# Side-chain swaps in an antibody Fv against an SCP2 domain-containing protein

The target was an SCP2 domain-containing protein from Planctomycetota.

Target sequence: MAYIRMNERPEIPDYITHTEYFNHLLKDRVNNSPISKIPNLSAIIQFEITDRGKGIWYVVVENGFVTEVTKEMLEKPTCVFILDSDTFLSILRREITPQKAFFKGKVTIKGNMLLALKMNILVEYM

Starting Fv, numbered sequentially along each chain: VH: QVQLVQSGAEVKKPGASVKVSCKASGYTSDTKTLHWVRQAPGQGLEWMGYIIPKQGLSKYNEKFRGKATMTSDTSASTAYMELSSLRSDDTAVYYCARMGEDSIDLEYWGQGTTVTVSS VL: DIVMTQSPSTLSASVGDRVTITCKASQDLGNELAWYQQKPGKAPKLLISDASTLQSGVPSRFSGSGSGTEFTLTISSLQPDDFATYFCQQVNILSATFGQGTKLEIK

This is the structural model for those sequences.
């Protein structure tokens, strides 16, 4: 029987939707592994996906762990990322960097810009 | 081919204002992010800020907050930078610069606008 | 704020020499560092993106290396056209900082 690496970042399948990503791939990792490069981070990160089954997801980070992934509205997110599905999935697959997407106008950022600088670290975890 | 053409040289007295323009042309002239960079005589390059016109977003180097105002007119493919309350140490060449297609680095540069502030 | 420190500030060399210019960043940049060349009276010209990616039309004698906080620009065999001032730069969503420059002069 092949062993299962429960705490590794899973590969992002070519067929995955952003909805399946948030609701399954990311959510299944809640409390399982730390974001090792930012072990003291606590934040509420809002993702608004603007097409293809659009919606808003909240990713709650507490002391470097993702502790919750939810569509239930949370007040006062620390940082908000607004982008379309293709841009979101391209960033996850490392086909475009978060900074390049921002400067090309493919991502809108609201809230704490210092947290937004950590986008590359978040993408590496996510 | 993208080109950035800036307005001509300006000579101003202390206390005046100046507005430098930067007009883009070419098939990629609707690129979102534009930077402003200054170079005082005999000195290095100093980043002043960027503007992303379609998002209404600008970010200034803190040194130039309150001194410089960056704006754009996307219908004319023209960006502007206004310097207020000019002093002699504002004498410099002012460049606009824009990122290329494949990187966030400044691939396209205007020819520079010399602003001279003297009594 | 990110501090970008170049060394040396001035470099004297002869045609045919190999030269190396160093840029140090106060923070980890990954590979997101650019190099520019500037000749007197002209706008800067982008040479290298992402630490090592040579821009179109830039001669192959130019190369870049490094990651994290330390980066180098190397010119393998200087030509007369290469005597100029060189700048490194980082860009992020909060700032875009240039190094102070390295003036490459003929010996």
């Amino acid at each position: 029987m092949a062993y299962i690496r429960m705490n590794e970042r899973p590969e992002i399948p070519d067929y995955i939707t952003h909805t399946e990503y948030f609701n399954h791939l990311l959510k299944d990792r809640v409390n399982n592994s730390p974001i090792s490069k930012i072990p003291n981070l606590s934040a509420i990160i809002q993702f608004e996906i603007t097409d293809r089954g659009k919606g808003i997801w909240y990713v709650v980070v507490e002391n470097g762990f993702v502790t919750e992934v939810t569509k239930e509205m949370l007040e006062k997110p620390t940082c908000v990322f607004i982008l379309d599905s293709d841009t979101f999935l391209s960033i996850l697959r490392r086909e475009i960097t978060p900074q390049k997407a921002f400067f090309k106008g493919k991502v809108t950022i609201k809230g704490n810009m210092l947290l937004a600088l950590k986008m590359n670290i978040l993408v590496e975890y996510m | 081919q993208v080109q950035l053409v800036q307005s001509g040289a300006e000579v101003k007295k202390p206390g005046a204002s100046v507005k430098v323009s930067c007009k883009a042309s070419g098939y990629t002239s609707d690129t979102k992010t534009l930077h402003w960079v200054r170079q005082a005589p005999g000195q290095g390059l100093e980043w002043m800020g960027y503007i992303i016109p379609k998002q209404g977003l600008s970010k200034y180097n803190e040194k130039f907050r309150g001194k410089a105002t960056m704006t754009s007119d996307t219908s004319a493919s023209t960006a502007y930078m206004e310097l207020s309350s000019l002093r002699s140490d504002d004498t410099a060449v002012y460049y606009c610069a824009r990122m290329g297609e494949d990187s966030i680095d400044l691939e396209y540069w205007g020819q520079g606008t010399t602003v001279t502030v003297s009594s | 704020d990110i501090v970008m420190t170049q060394s040396p500030s001035t470099l004297s060399a002869s045609v045919g020499d190999r030269v190396t210019i160093t840029c140090k960043a106060s923070q980890d940049l990954g590979n997101e560092l650019a190099w520019y060349q500037q000749k007197p009276g002209k706008a800067p010209k982008l040479l290298i993106s992402d630490a090592s990616t040579l821009q179109s039309g830039v001669p192959s004698r130019f190369s870049g290396s490094g990651s994290g906080t330390e980066f180098t620009l190397t010119i393998s065999s200087l030509q007369p056209d290469d005597f100029a001032t060189y700048f490194c730069q980082q860009v992020n969503i909060l700032s875009a900082t240039f190094g102070q420059g390295t003036k490459l002069e003929i010996k």

All structures were generated by a model, and the effects on binding were predicted from them rather than measured.

## 1. VL Asn92Asp/Ile93Thr

In the starting design's CDR-L3, VL Asn92 rested against target Leu117, while VL Ile93 sat among target Phe102, Phe103, Met113, Ala116 and Leu117.

The mutant was predicted to be very harmful and was dropped. It had no reliable binding pose from which to read contacts, but adding charge and polarity at such a greasy patch was plausibly costly.

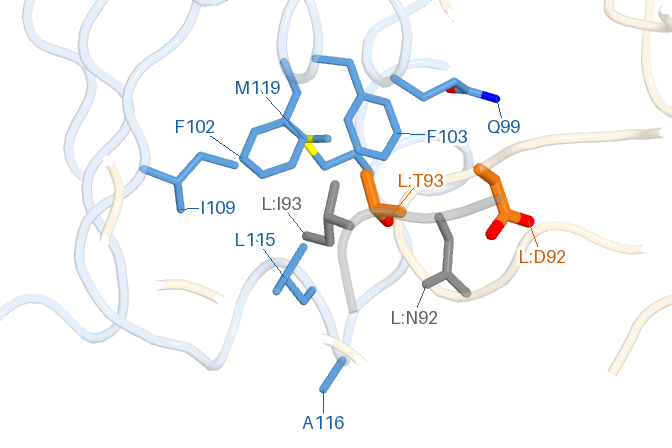
VL Asn92Asp/Ile93Thr, with old side chains in gray, new ones in orange, and target residues including Phe102, Phe103 and Ala116 in blue. Only one of the repeated predictions is pictured each time, with dashes for its possible hydrogen bonds; the text counts only contacts that most of the models share.

## 2. VH Thr33Ile/VL Asn92His

VH Thr33, in CDR-H1, touched target Phe103 and hydrogen-bonded to its backbone. VL Asn92 contacted target Leu117.

This pair was also predicted to be very harmful, so the starting design remained the running best. The mutant could not be placed with confidence. Isoleucine lacks threonine's hydrogen-bonding hydroxyl, a possible cause, although the histidine may have contributed.

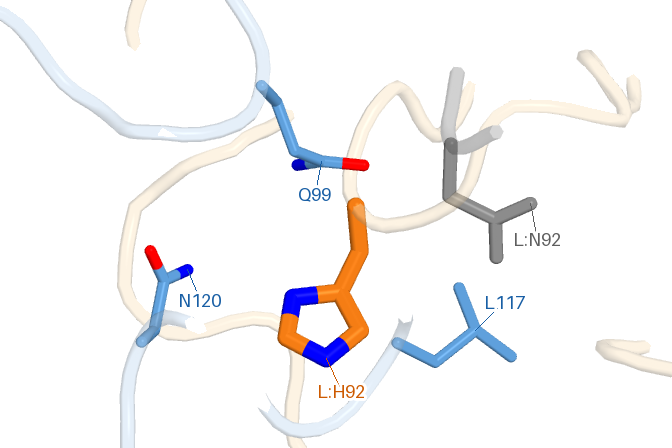
VL Asn92His, overlaid on the earlier design's pose, beside target Gln99, Leu117 and Asn120.

## 3. VH Tyr50Trp/VL Ile93Tyr

VH Tyr50, in CDR-H2, leaned on target Phe103, part of the hydrophobic patch that also held VL Ile93.

Enlarging both was predicted to be severely harmful, and neither swap was kept. No trustworthy pose emerged. The bigger rings may have crowded the space around target Phe103.

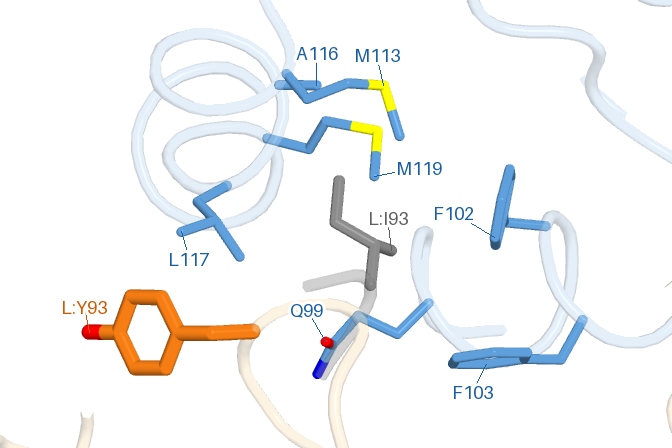
VL Ile93Tyr, overlaid on the earlier design's pose, among target Phe102, Phe103, Met113 and Leu117.

## 4. VH Thr31Gly/VL Glu32Tyr

VH Thr31, in CDR-H1, had no consistent contact with the target. VL Glu32, in CDR-L1, hydrogen-bonded to target Gln99.

The mutant was predicted to be helpful and became the running best. VL Tyr32 hydrogen-bonded to target Asn120, and VH Gly31 grazed target Lys104. Nearby, VH Thr33 gained a backbone-to-backbone hydrogen bond with target Phe103, while VH Lys32 came close to target Lys104. Glycine may have let CDR-H1 settle closer, or a neutral ring may have suited VL 32 better than an acid.

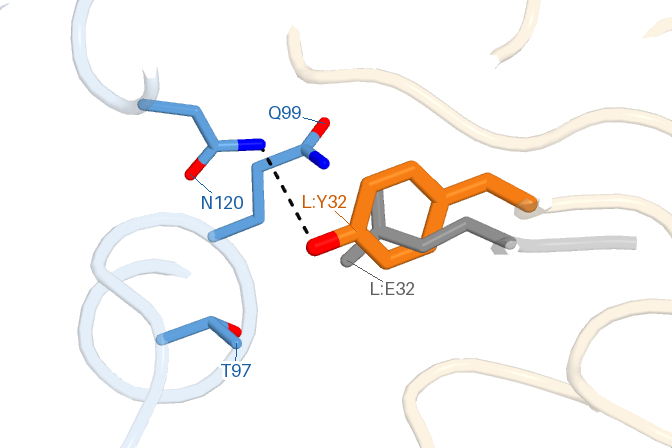
VL Glu32Tyr beside target Thr97, Gln99 and Asn120.

## 5. VH Glu101Arg/VL Ile93Val

VH Glu101, in CDR-H3, formed a salt bridge with target Lys104. VL Ile93 now reached target Met119 as well as its original partners.

These swaps were predicted to be very harmful and were discarded. VH Arg101 made a backbone hydrogen bond to target Lys104, but the salt bridge was gone. The shorter VL Val93 lost target Phe103 and Met119. Charge repulsion and an underfilled hydrophobic patch were both plausible causes.

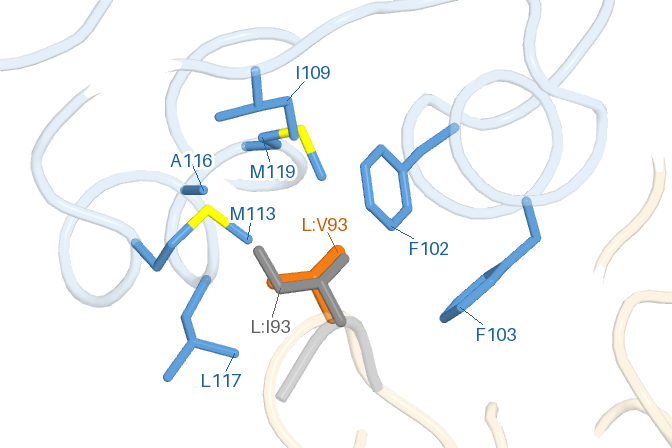
VL Ile93Val among target Phe102, Phe103, Met113, Leu117 and Met119.

## 6. VH Lys54Phe/VL Ile93Phe

VH Lys54, in CDR-H2, lay against Gly105 in a target loop, and VL Ile93 occupied the helical patch around target Phe103.

The running best stayed, as the phenylalanines were predicted to be strongly harmful. VH Phe54 only skimmed target Gly105. VL Phe93 picked up target Gln99 and Ile109 but, like valine, lost target Phe103 and Met119. This suggested that shape mattered alongside hydrophobicity, though the VH swap could have shared the blame.

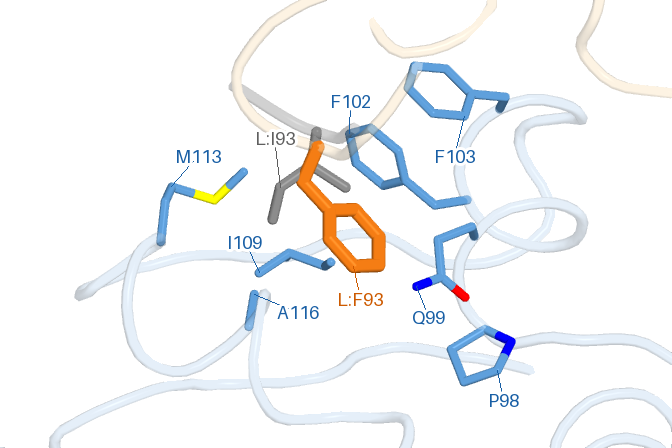
VL Ile93Phe among target Gln99, Phe102, Phe103, Ile109 and Met113.

## 7. VH Lys32Asn/VL Val91Ile

VH Lys32 lay against target Lys104, putting positive charges side by side. VL Val91, in CDR-L3, touched target Phe103.

Predicted to be helpful, both swaps joined the running best. VH Asn32 kept the contact without the like charge, VL Ile91 stayed on target Phe103, and VH Ile52 now reached that residue too. Reduced repulsion, a snugger fit from the extra carbon, or both could have explained the gain.

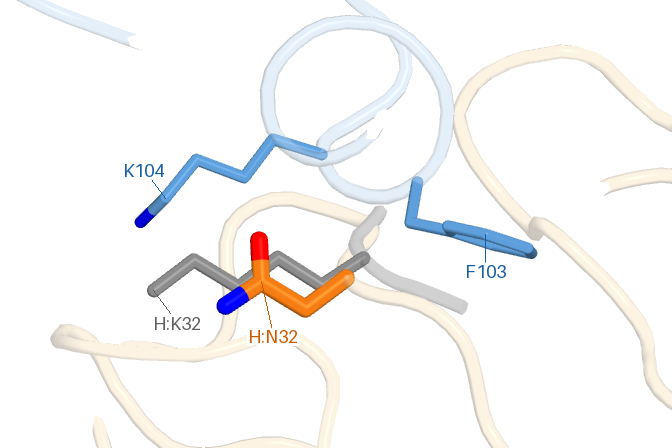
VH Lys32Asn beside target Phe103 and Lys104.

## 8. VH Thr33Met/Glu101Gln

VH Thr33 held the backbone of target Phe103 through both its hydroxyl and its own backbone. VH Glu101 paired with target Lys104.

The combination was predicted to be harmful and was set aside. VH Met33 still touched target Phe103 but lost the hydrogen bonds, and neutral VH Gln101 merely brushed target Lys100 and Lys104. Nonpolar contact apparently could not make up for the missing polar interactions.

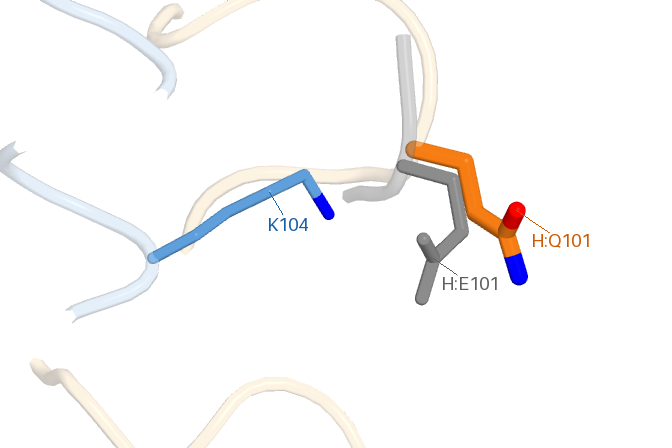
VH Glu101Gln beside target Lys104.

## 9. VH Glu101Asp/Ser103Phe

Within CDR-H3, VH Glu101 supplied the salt bridge to target Lys104, whereas VH Ser103 hardly reached target Lys100.

This mutant was predicted to be harmless but no improvement, and it was not adopted. VH Asp101 preserved the salt bridge, suggesting that either acid could serve. VH Phe103 still only grazed target Lys100, so its ring probably added little.

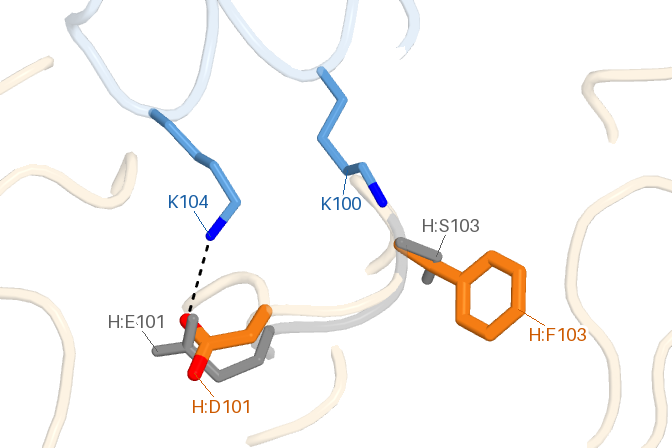
VH Glu101Asp/Ser103Phe beside target Lys100 and Lys104.

## 10. VH Gln55Asn/Leu57Thr

In CDR-H2, VH Gln55 lay against target Gly105 and hydrogen-bonded to its backbone and to target Thr108. VH Leu57 contacted target Phe102.

The smaller pair was predicted to be helpful and was carried forward. VH Asn55 kept only the bond to target Thr108, and VH Thr57 scarcely met target Phe102. Elsewhere, VL Tyr32 settled against target Gln99, but other contacts were lost, so the contacts did not readily explain the gain.

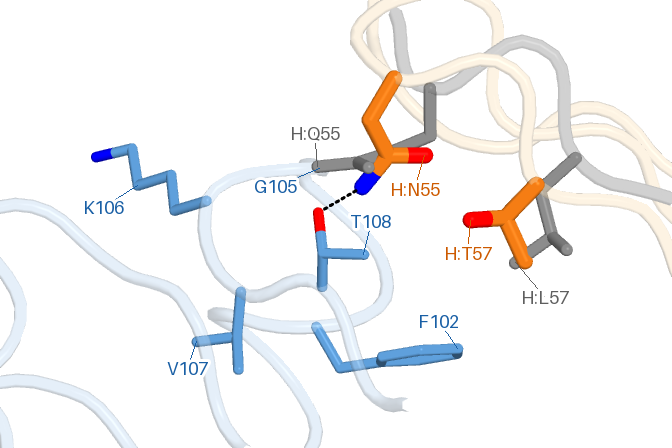
VH Gln55Asn/Leu57Thr near target Phe102, Gly105 and Thr108.

## 11. VH Ser103Trp/Ile104Thr

VH Ser103 sat at the fringe of target Lys100, while its neighbour VH Ile104 pressed against target Lys100 and Phe103.

Together, the swaps were predicted to be harmful, leaving the running best unchanged. VH Trp103 spread over target Lys100, Phe103 and Lys104, but VH Thr104 only brushed target Gln99. VH Asn32 and Met99 also lost their contact with target Lys104. The tryptophan may have disturbed existing contacts, or failed to compensate for the missing isoleucine.

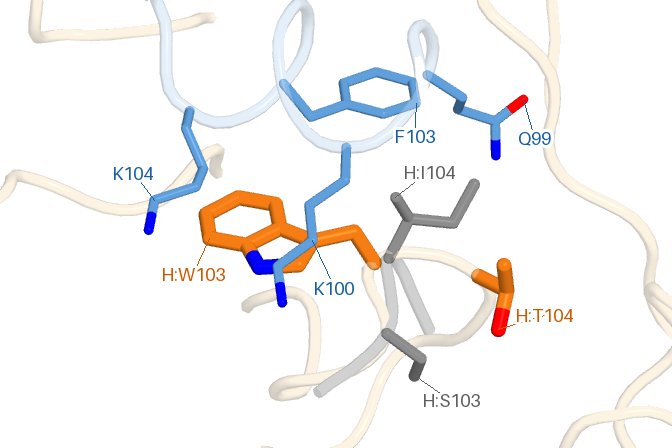
VH Ser103Trp/Ile104Thr near target Gln99, Lys100, Phe103 and Lys104.

## 12. VH Thr57Val/Asp102Ile

VH Thr57 made glancing contact with target Phe102, and VH Asp102, in CDR-H3, hydrogen-bonded through its backbone to target Lys100.

The mutant was predicted to be essentially neutral and was not kept. Both contacts survived, although VH Asn55 lost its bond to target Thr108. A backbone bond needs no particular side chain, which probably explained the tolerance at VH 102.

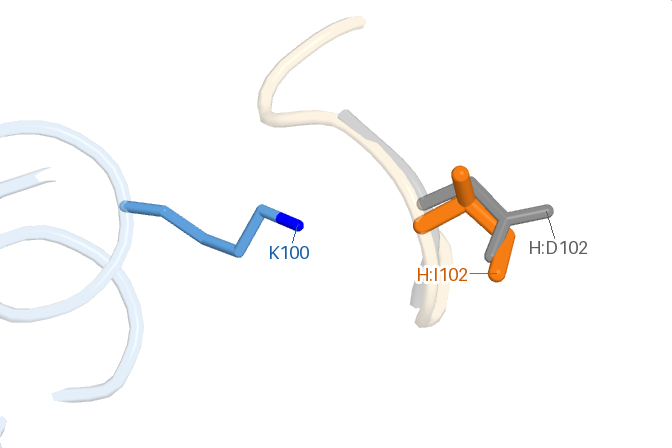
VH Asp102Ile beside target Lys100.

## 13. VH Asn32Asp/VL Tyr32Phe

VH Asn32 rested on target Lys104. VL Tyr32 lay against target Gln99 and hydrogen-bonded to it and to target Asn120.

The change was predicted to be harmless, with no real gain, so the running best stood. VH Asp32 added a salt bridge to target Lys104, while VL Phe32 stayed against target Gln99 without the hydrogen bonds. The gain and loss may have cancelled, or neither may have mattered much.

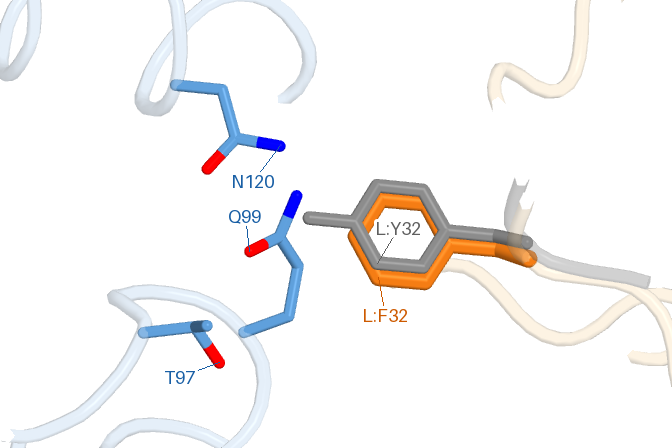
VL Tyr32Phe beside target Thr97, Gln99 and Asn120.

## 14. VH Ile52Trp/Ser103Arg

VH Ile52, in CDR-H2, nestled against target Phe102, and VH Ser103 just reached target Lys100.

Predicted to be very harmful, this mutant was dropped. VH Trp52 touched target Phe102, Phe103 and Gly105, and VH Arg103 made a backbone hydrogen bond to target Lys100. The tryptophan also bonded to the backbone of target Phe103, while the VH Thr33 side chain lost its bond there. The bulky ring may have displaced its neighbours, and arginine may have been unwelcome near the target's lysines.

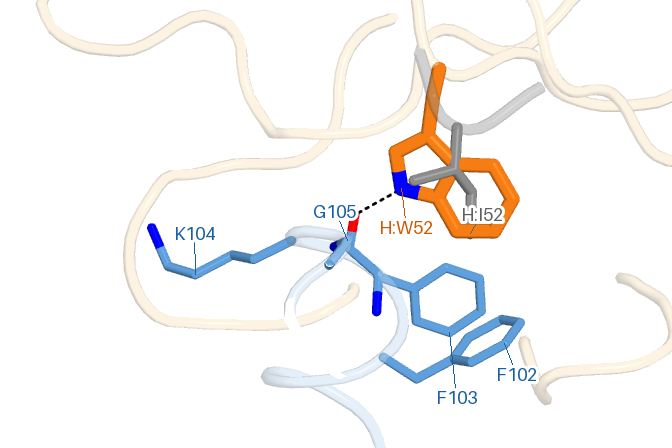
VH Ile52Trp beside target Phe102, Phe103, Lys104 and Gly105.

## 15. VH Ile52Asn/VL Leu94Thr

VH Ile52 contacted target Phe102, while VL Leu94, in CDR-L3, covered target Met113 and Leu117.

Making both polar was predicted to be very harmful, and the swaps were discarded. VH Asn52 traded its contact with target Phe102 for a hydrogen bond to the backbone of target Phe103. VL Thr94 kept the leucine's partners. Poorer hydrophobic burial at either position was the likely cost.

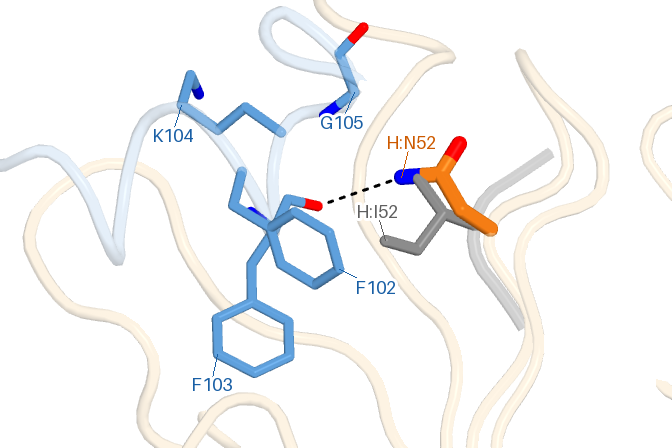
VH Ile52Asn beside target Phe102, Phe103, Lys104 and Gly105.

## The best design and what the predictions favored

Mutant 10 was the best overall and was predicted to bind far better than the start. It carried VH Thr31Gly/Lys32Asn/Gln55Asn/Leu57Thr and VL Glu32Tyr/Val91Ile.

Final Fv: VH: QVQLVQSGAEVKKPGASVKVSCKASGYTSDGNTLHWVRQAPGQGLEWMGYIIPKNGTSKYNEKFRGKATMTSDTSASTAYMELSSLRSDDTAVYYCARMGEDSIDLEYWGQGTTVTVSS VL: DIVMTQSPSTLSASVGDRVTITCKASQDLGNYLAWYQQKPGKAPKLLISDASTLQSGVPSRFSGSGSGTEFTLTISSLQPDDFATYFCQQINILSATFGQGTKLEIK

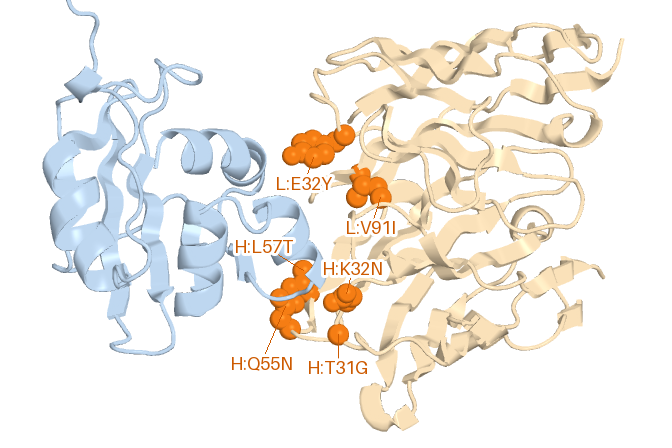
The final complex, with the target in pale blue, the binder in pale orange and side chains that differ from the start as orange spheres.

Because swaps always came in pairs, preferences at single positions remained inferences. The predictions favored well-fitted hydrophobic side chains around target Phe102 and Phe103, supplied by VH Tyr50, Ile52, Met99 and Ile104 and VL Ile91 and Ile93. VL Ile93 and Leu94 extended that cover to target Met113 and Leu117. Every mutant that replaced VL Ile93 fared far worse.

Around this core, they favored VH Thr33 for bonding to the backbone of target Phe103, an acid at VH 101 for target Lys104, and a neutral or acidic residue at VH 32. An aromatic ring at VL 32, glycine at VH 31 and compact residues at VH 55 and 57 accompanied the gains.

The predictions argued against adding positive charge near target Lys100 and Lys104, making core hydrophobic positions polar, or forcing larger rings into the core, even where those rings made new contacts.